# A nanobody against bacterial mannose-6-phosphate isomerase

The target was a bacterial mannose-6-phosphate isomerase: MNALPESSQNVSATTIRPWGSFTVLEEGKGYKIKRIEVKPGHRLSLQMHHHRSEHWIVVSGTAKVICGDQEIMLSSNQSTYVPQCTAHRLANPGVIPLIIIEVQNGEYLGEDDIVRFHDDYARVENK

The starting nanobody, numbered sequentially along its chain, was: QVQLQESGGGLVQAGGSLRLSCAASGNTFSLYDMGWYRQAPGKEREFVAAILSSGATGYADSVKGRFTISRDNAKNTVYLQMNSLKPEDTAVYYCASLGRGYWGQGTQVTVSS

Folding the sequences together gives this model.
């Protein structure tokens, strides 16, 4: 059995968050690919990025997406695009885990390119 | 479409305060997410603060606790209250719509030591 080279995903490290987890699957020049898992009833912070856009593809579960002034529901095999400089939020309103593949595109993909907004969810104790 | 006009810039001593205003034209201002950016001479434009149509706010780390963004939808206006100003806050300040490409002409803020 051949394991994937560590370079295609260094050690497959998964980062745990109160809402779930993410794993960087691949990084290259101008792109980064993550698998994101969101616990039932949880959501990520409302956030914005200045230097990247994102494509989200739902693998399983149901996503409720805020993007700019729009709110949409996505099920398995559906996808959406998140432009740079656009406030957005990913939420799992369902009862099973939400799994998405996120493809980031841009000139700068550092994790520090984020503005988080203070809203009602941010005031609720972490789950 | 929206036209944005900043005002309230000027010269102020370090430690002082200044309030910037951004008047927006257009009939859908209350739906827009709005922000302030600044550009110092020889530097790239940088994010300062944003306020969403919902009222949610976000700030750059360099201004948290000193600057407050607010909006008055009845007046189609976004404000930036700047307290405890430092010389490094010297810049042209721009009002912008997030993700929609509308920008004001900028207002100069100069903080003297």
């Amino acid at each position: 059995m051949n394991a994937l080279p560590e370079s295609s995903q260094n050690v497959s490290a998964t980062t745990i968050r109160p809402w779930g987890s993410f794993t960087v699957l691949e990084e290259g020049k101008g792109y980064k690919i993550k698998r994101i898992e969101v616990k039932p009833g949880h959501r990520l912070s409302l956030q914005m990025h200045h230097h990247r856009s994102e494509h989200w593809i739902v693998v399983s579960g149901t996503a409720k997406v805020i993007c700019g002034d729009q709110e949409i529901m996505l099920s398995s095999n559906q996808s959406t695009y998140v432009p740079q400089c656009t406030a957005h939020r990913l939420a799992n309103p369902g009862v099973i885990p939400l799994i998405i593949i996120e493809v980031q595109n841009g000139e700068y993909l550092g994790e520090d390119d984020i503005v988080r907004f203070h809203d009602d969810y941010a005031r609720v104790e972490n789950k | 479409q929206v036209q944005l006009q900043e005002s309230g810039g000027g010269l102020v001593q370090a430690g002082g305060s200044l309030r910037l205003s951004c008047a927006a034209s257009g009939n859908t201002f209350s739906l827009y997410d709005m922000g302030w950016y600044r550009q110092a001479p020889g530097k790239e434009r940088e994010f300062v603060a944003a306020i969403l149509s919902s009222g949610a706010t976000g700030y750059a780390d360099s201004v948290k606790g000193r600057f407050t963004i607010s909006r008055d939808n009845a007046k189609n206006t976004v404000y930036l209250q700047m307290n405890s100003l430092k010389p490094e806050d010297t810049a042209v300040y721009y009002c912008a719509s997030l993700g929609r490409g509308y920008w004001g002409q900028g207002t100069q803020v100069t903080v003297s030591s």

Every structure and outcome here was computed, with a prediction model's assessment of the interface standing in for any experiment.

## CDR2 and its neighboring contacts

Our first variant, p.Leu52Val + p.Gly58Ser + p.Tyr59Ile, ranked far lower than the starting design, our initial baseline. In CDR2, Leu52 had rested against the target's Leu46, Ala87 and Phe117, while Gly58 and Tyr59 only grazed the region around target Val115. The model could no longer place the nanobody reliably. A shorter valine may have underfilled that hydrophobic patch, although any of the three changes could have been responsible.

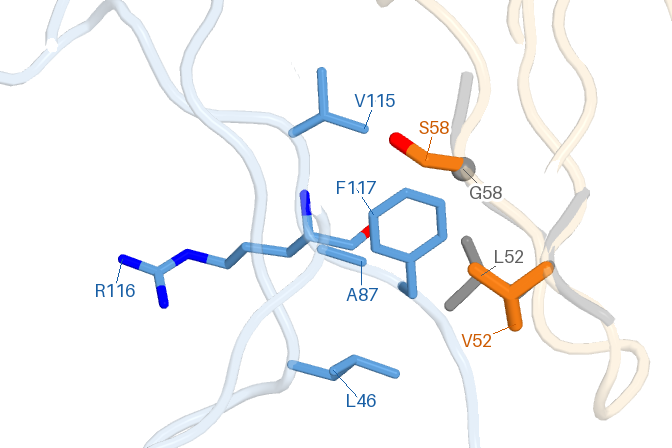
The changes p.Leu52Val + p.Gly58Ser are laid onto the baseline pose near target Leu46, Ala87, Val115 and Phe117, with old side chains gray, new ones orange and target residues blue. Each close-up shows one of several predicted models, with close polar atoms joined by dashes; the text goes by what most predictions agree on, which may be fewer bonds.

With p.Ala56Phe, predicted affinity stayed about level. Ala56 had brushed the target's Phe117, His118 and Asp119, and the larger ring settled against target Leu46 and His118. Meanwhile, the backbone hydrogen bond from the nanobody's Thr57 to target His118 disappeared, so one interaction perhaps paid for the other. The baseline stayed.

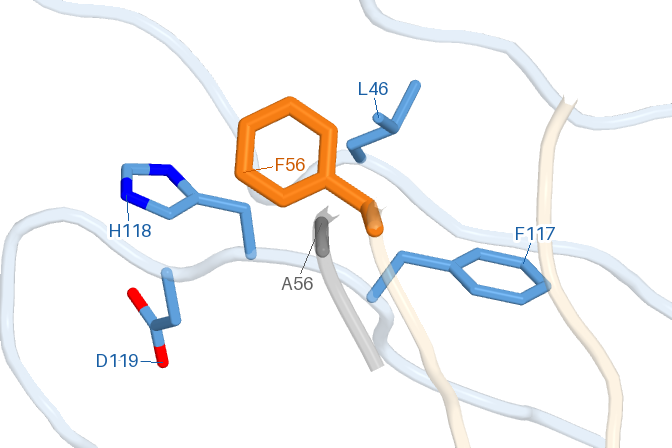
The change p.Ala56Phe is shown with target Leu46, Phe117, His118 and Asp119.

The combination p.Thr57Ile + p.Leu98Tyr + p.Gly99Tyr brought a large predicted loss. Thr57 had supplied that backbone bond, while in CDR3, Leu98 had leaned on target Met48 and Gly99 had skimmed target Cys85. No dependable pose remained. Two adjacent aromatic rings might have crowded this edge of the site.

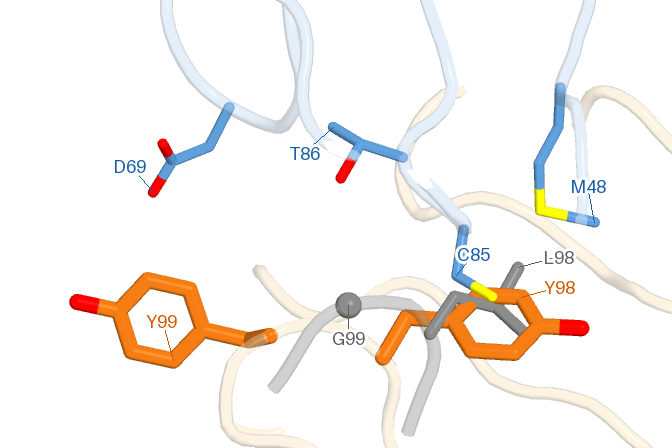
The changes p.Leu98Tyr + p.Gly99Tyr are overlaid on the baseline pose beside target Met48, Cys85 and Thr86.

Next, p.Ser53Thr + p.Thr57His + p.Gly99Ile ranked higher. Position 53 had no consistent target contact before or after. His57 kept the bond to target His118, as a main-chain interaction can despite a new side chain, and Ile99 lightly touched target Thr86 as well as Cys85. The unchanged Ala56 now packed against target Asp119, suggesting that CDR2 had settled differently. No single change could be credited, and all three entered the baseline.

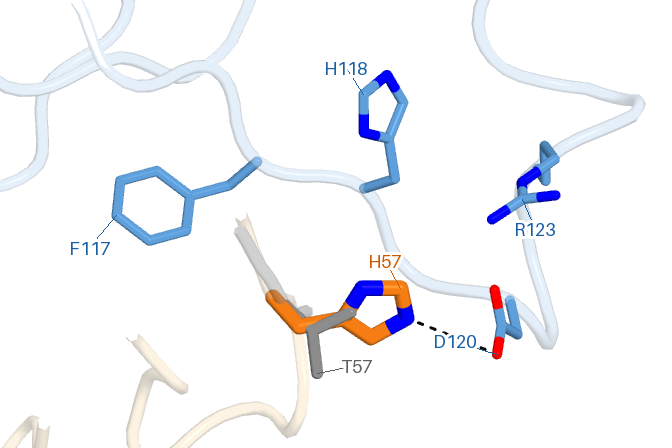
The change p.Thr57His is shown among target Phe117, His118, Asp120 and Arg123.

On that background, p.Ala56Asn + p.Gly58Ile + p.Ile99Gln was far inferior by the score, and the model found no convincing pose. Polar amides replaced Ala56, beside target Asp119, and Ile99, beside target Cys85 and Thr86. Gly58 had lain close to the target's Val115, Arg116 and Phe117, where a branched side chain may not have fitted.

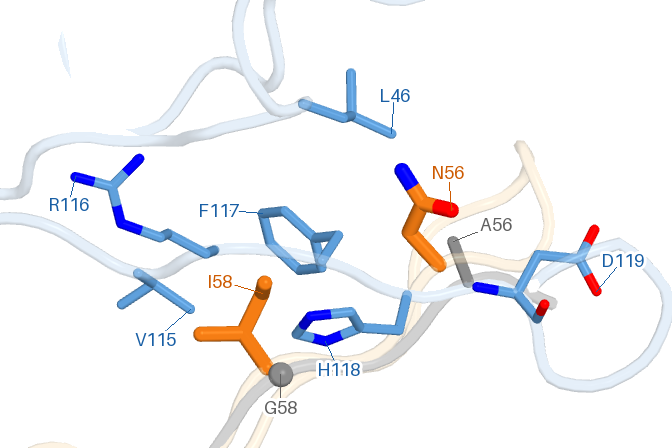
The changes p.Ala56Asn + p.Gly58Ile are placed on the baseline pose near the target stretch from Val115 to Asp119.

The pair p.His57Thr + p.Tyr59Trp gave a predicted gain. The restored Thr57 kept the backbone bond to target His118. Tyr59 had made no steady contact in the baseline, whereas Trp59 packed against that same histidine. The broader indole ring offered a plausible explanation, though the return to threonine could also have helped. Both changes were carried forward.

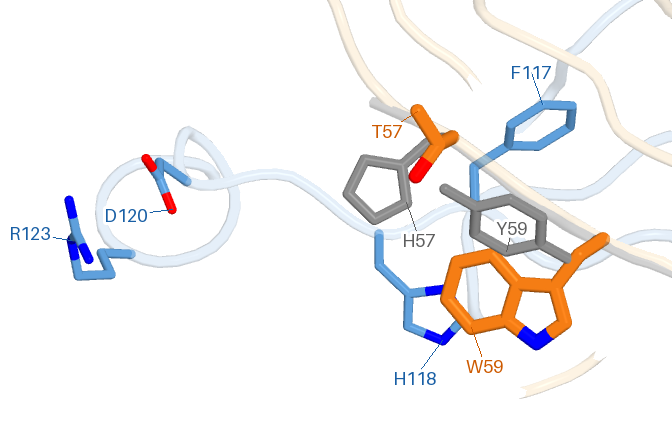
The changes p.His57Thr + p.Tyr59Trp appear with target Phe117, His118, Asp120 and Arg123.

## The CDR2 turn and the CDR3 edge

The model judged p.Gly55Leu + p.Leu98Asp much less likely to bind and gave it no reliable pose. Gly55 had only just reached target Asp119, and Leu98 had packed against target Met48. Aspartate would be a poor partner for a nonpolar methionine, and losing glycine might also have strained the CDR2 turn.

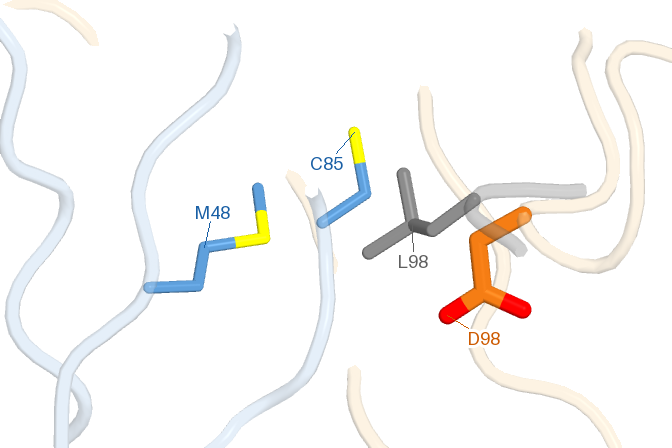
The change p.Leu98Asp is superimposed on the baseline pose beside target Met48 and Cys85.

For p.Leu52Ser + p.Gly55Pro + p.Leu98Ile, predicted affinity fell steeply, again without a trustworthy pose. A small polar serine replaced the leucine that had covered target Ala87 and Phe117, and proline constrained a formerly flexible backbone near target Asp119. Isoleucine, replacing the leucine beside target Met48, was chemically the mildest of the three changes.

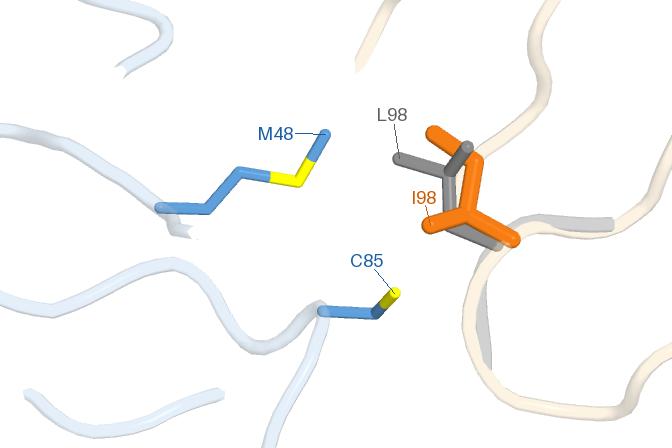
The change p.Leu98Ile is laid onto the baseline pose near target Met48 and Cys85.

The variant p.Leu52Ala + p.Gly55Ala + p.Ile99Val also ranked far lower, and its placement was uncertain. Gly55 and Ile99 had made only glancing contacts, with target Asp119 and with target Cys85 and Thr86, respectively. Alanine at 52 removed most of the side chain that had met target Ala87 and Phe117. That made it a natural suspect, although the turn had lost its glycine too.

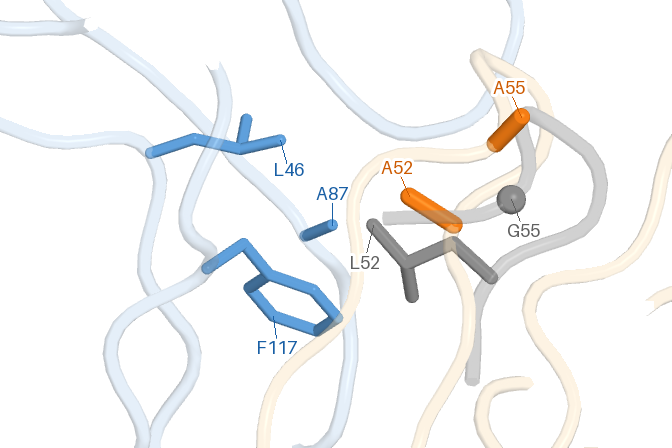
The changes p.Leu52Ala + p.Gly55Ala are shown with target Leu46, Ala87 and Phe117.

Taken alone, p.Leu98Ile ranked about even with the baseline and was not adopted. Leucine had packed against target Met48, and isoleucine packed against target Cys85 instead, apparently exchanging one nonpolar contact for a comparable one. This suggested that the earlier loss involving Ile98 owed more to the accompanying changes at 52 and 55.

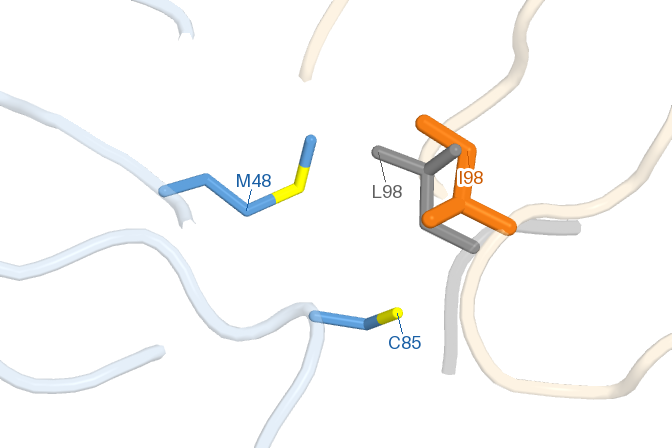
The change p.Leu98Ile is shown with target Met48 and Cys85.

The reversion p.Ile99Gly proved superior by the score and became the baseline. Ile99 had merely brushed target Cys85 and Thr86, and glycine kept only the light touch on Cys85. The contacts did not explain the gain, though a freer CDR3 backbone might. Isoleucine had arrived in a favorable combination, yet here the design did better without it.

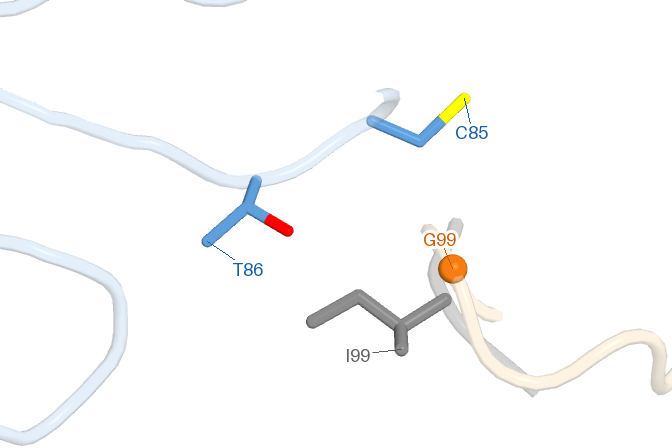
The change p.Ile99Gly is shown beside target Cys85 and Thr86.

## Around the target's Phe117 and His118

A large predicted loss followed p.Ala50Ile + p.Gly58Met + p.Leu98Phe. Ala50 had sat against target Phe117, Gly58 alongside the target stretch from Val115 to Phe117, and Leu98 against target Met48. Every change added bulk, and the model could not settle on a pose. These surfaces may already have been too close to admit larger side chains.

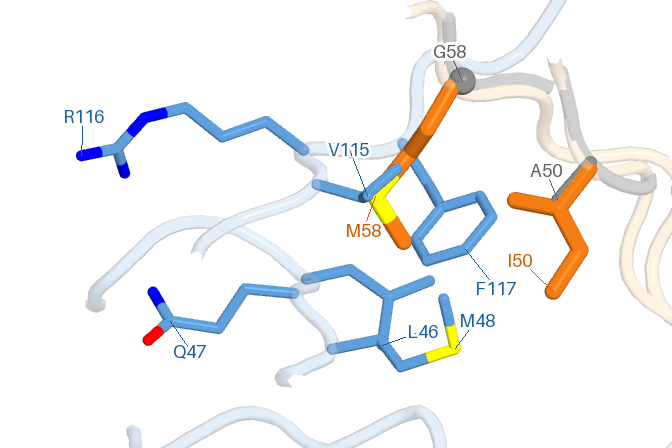
The changes p.Ala50Ile + p.Gly58Met are overlaid on the baseline pose near target Leu46, Met48, Val115 and Phe117.

With p.Thr57Ser + p.Leu98Phe, the nanobody ranked far lower. Yet Ser57 retained the backbone bond to target His118 and added a hydrogen bond to target Arg123, while Phe98 packed against target Met48 as leucine had. These contacts did not account for the loss, and an extra hydrogen bond evidently did not guarantee a better prediction.

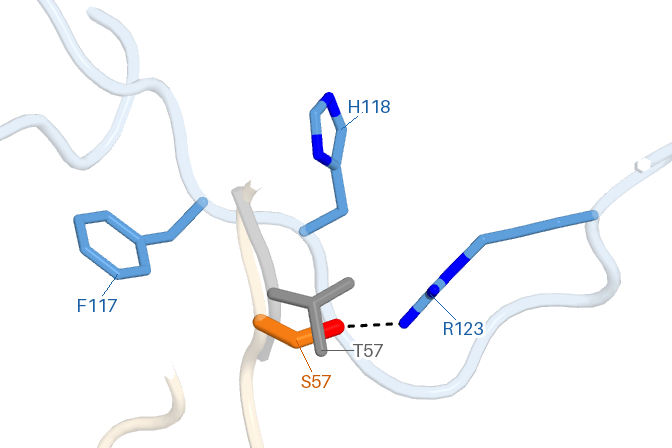
The change p.Thr57Ser is shown with target Phe117, His118 and Arg123.

Predicted affinity dropped sharply for p.Leu52Ala + p.Trp59Tyr, which had no credible pose. Leu52 had covered target Leu46, Ala87 and Phe117, and Trp59 had rested on target His118. Since earlier baselines had docked with Tyr59, the shortened side chain at 52 seemed the likelier cause.

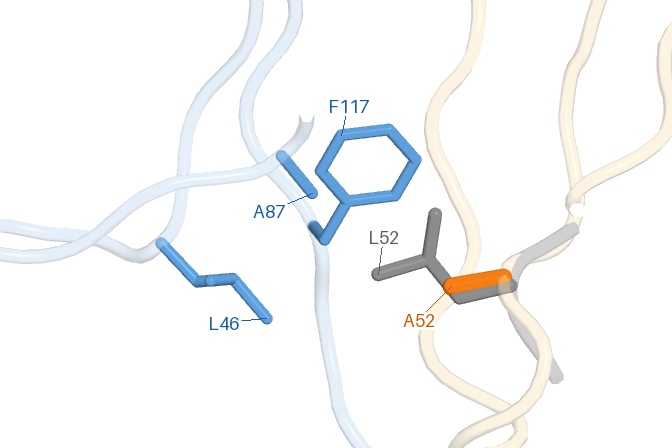
The change p.Leu52Ala is placed on the baseline pose beside target Leu46, Ala87 and Phe117.

The variant p.Ala50Leu + p.Leu52Ser + p.Gly58Asn was much less likely to bind, by the model, and could not be positioned with confidence. All three original residues had touched target Phe117, Gly58 only faintly. Enlarging position 50 while shrinking 52 did not preserve the fit, perhaps because the shape around that ring mattered as much as the total hydrophobic surface.

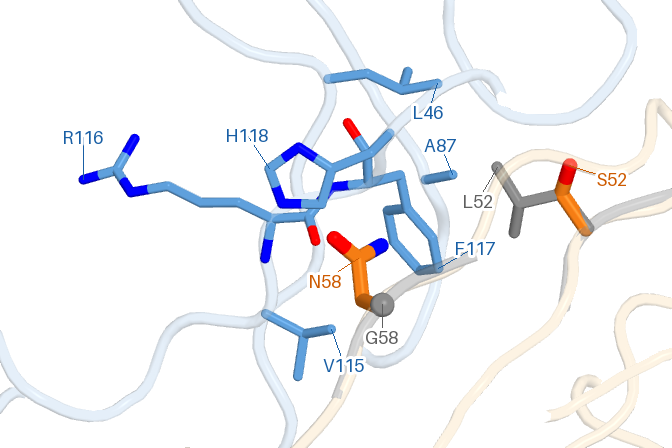
The changes p.Leu52Ser + p.Gly58Asn are laid onto the baseline pose near target Leu46, Ala87, Val115 and Phe117.

## The flanks of the hydrophobic patch

The set p.Ala50Pro + p.Leu98Ile + p.Gly99Arg produced a large predicted loss and no firm pose. Swapping the leucine beside target Met48 for isoleucine had been tolerated alone, which pointed toward the other changes. Proline could have distorted the strand carrying Ala50 against target Phe117, while arginine put a long, charged side chain where glycine had skimmed target Cys85.

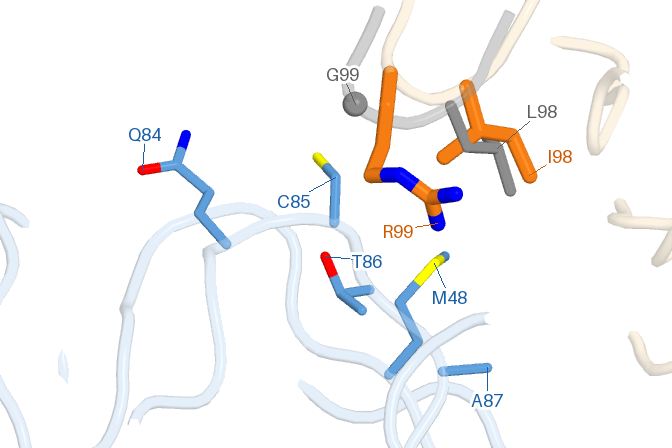
The changes p.Leu98Ile + p.Gly99Arg are superimposed on the baseline pose near target Met48, Gln84, Cys85 and Thr86.

The combination p.Ala50Leu + p.Leu52Ile + p.Gly58Asn was far inferior by the score, with no reliable placement. It differed from the earlier Leu50 variant only in offering isoleucine rather than serine to target Leu46, Ala87 and Phe117. Hydrophobicity at 52 was therefore not enough in this setting. Either its branching was unsuitable, or the larger residues at 50 or 58 disturbed the fit around target Phe117.

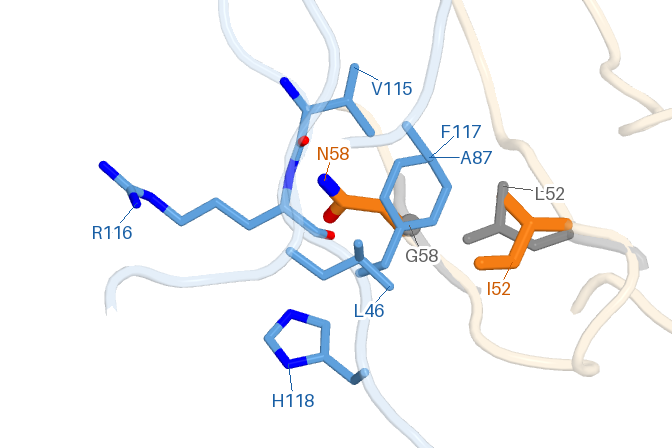
The changes p.Leu52Ile + p.Gly58Asn are overlaid on the baseline pose near target Leu46, Ala87, Val115 and Phe117.

With p.Ala56Leu + p.Gly58Thr, predicted affinity fell a long way and the pose became uncertain. Ala56 had lightly touched the target from Phe117 to Asp119, and Gly58 from Val115 to Phe117. Position 56 had accepted a bulky phenylalanine in the starting design, so threonine at 58 was the stronger suspect, although neither change was tested alone.

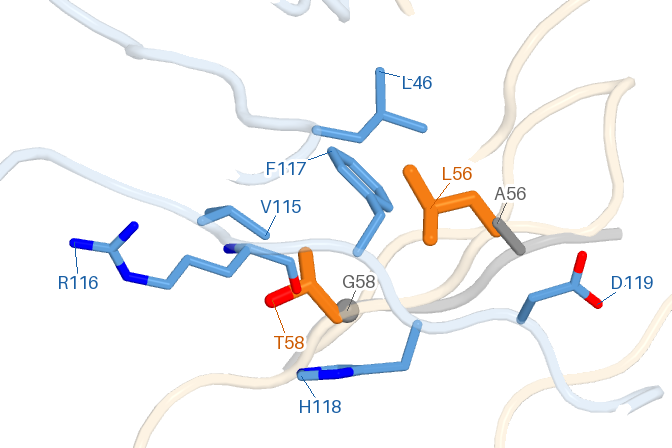
The changes p.Ala56Leu + p.Gly58Thr are placed on the baseline pose beside the target stretch from Val115 to Asp119.

## The whole interface

The best design was the baseline established by p.Ile99Gly: QVQLQESGGGLVQAGGSLRLSCAASGNTFSLYDMGWYRQAPGKEREFVAAILTSGATGWADSVKGRFTISRDNAKNTVYLQMNSLKPEDTAVYYCASLGRGYWGQGTQVTVSS

After the reversions, it differed from the start only by p.Ser53Thr + p.Tyr59Trp. It ranked far higher than the start, and the model was moderately confident in its interface.

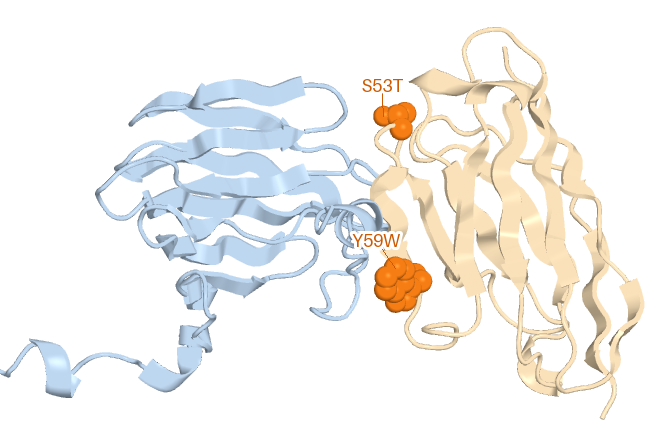
The final complex is shown with the target pale blue, the nanobody pale orange and the side chains that differ from the start as orange spheres.

So what did this target want? The predictions favored a close, largely nonpolar fit against its loops. In the nanobody framework, Tyr37 hydrogen-bonded to and packed against target His50, and Phe47 met target His50 and Val115, though neither was varied. In CDR2, the favored arrangement was a small Ala50 against target Phe117, with Leu52 spanning target Leu46, Ala87 and Phe117. Target His118 received a backbone hydrogen bond from Thr57 and a broad aromatic partner in Trp59. Thr53 came along without a steady contact or a demonstrated role. In CDR3, the predictions favored leucine or isoleucine at 98, near target Met48 and Cys85, and glycine over isoleucine at 99.

They argued against replacing Ala50, Leu52, Gly55 or Gly58, and against aromatic or acidic residues at 98. Every such variant suffered a large predicted loss, but each carried other changes too, so these were cautions drawn from combinations. Overall, the model favored keeping the small residues small, preserving the aliphatic contacts and offering an aromatic surface to the target's His118.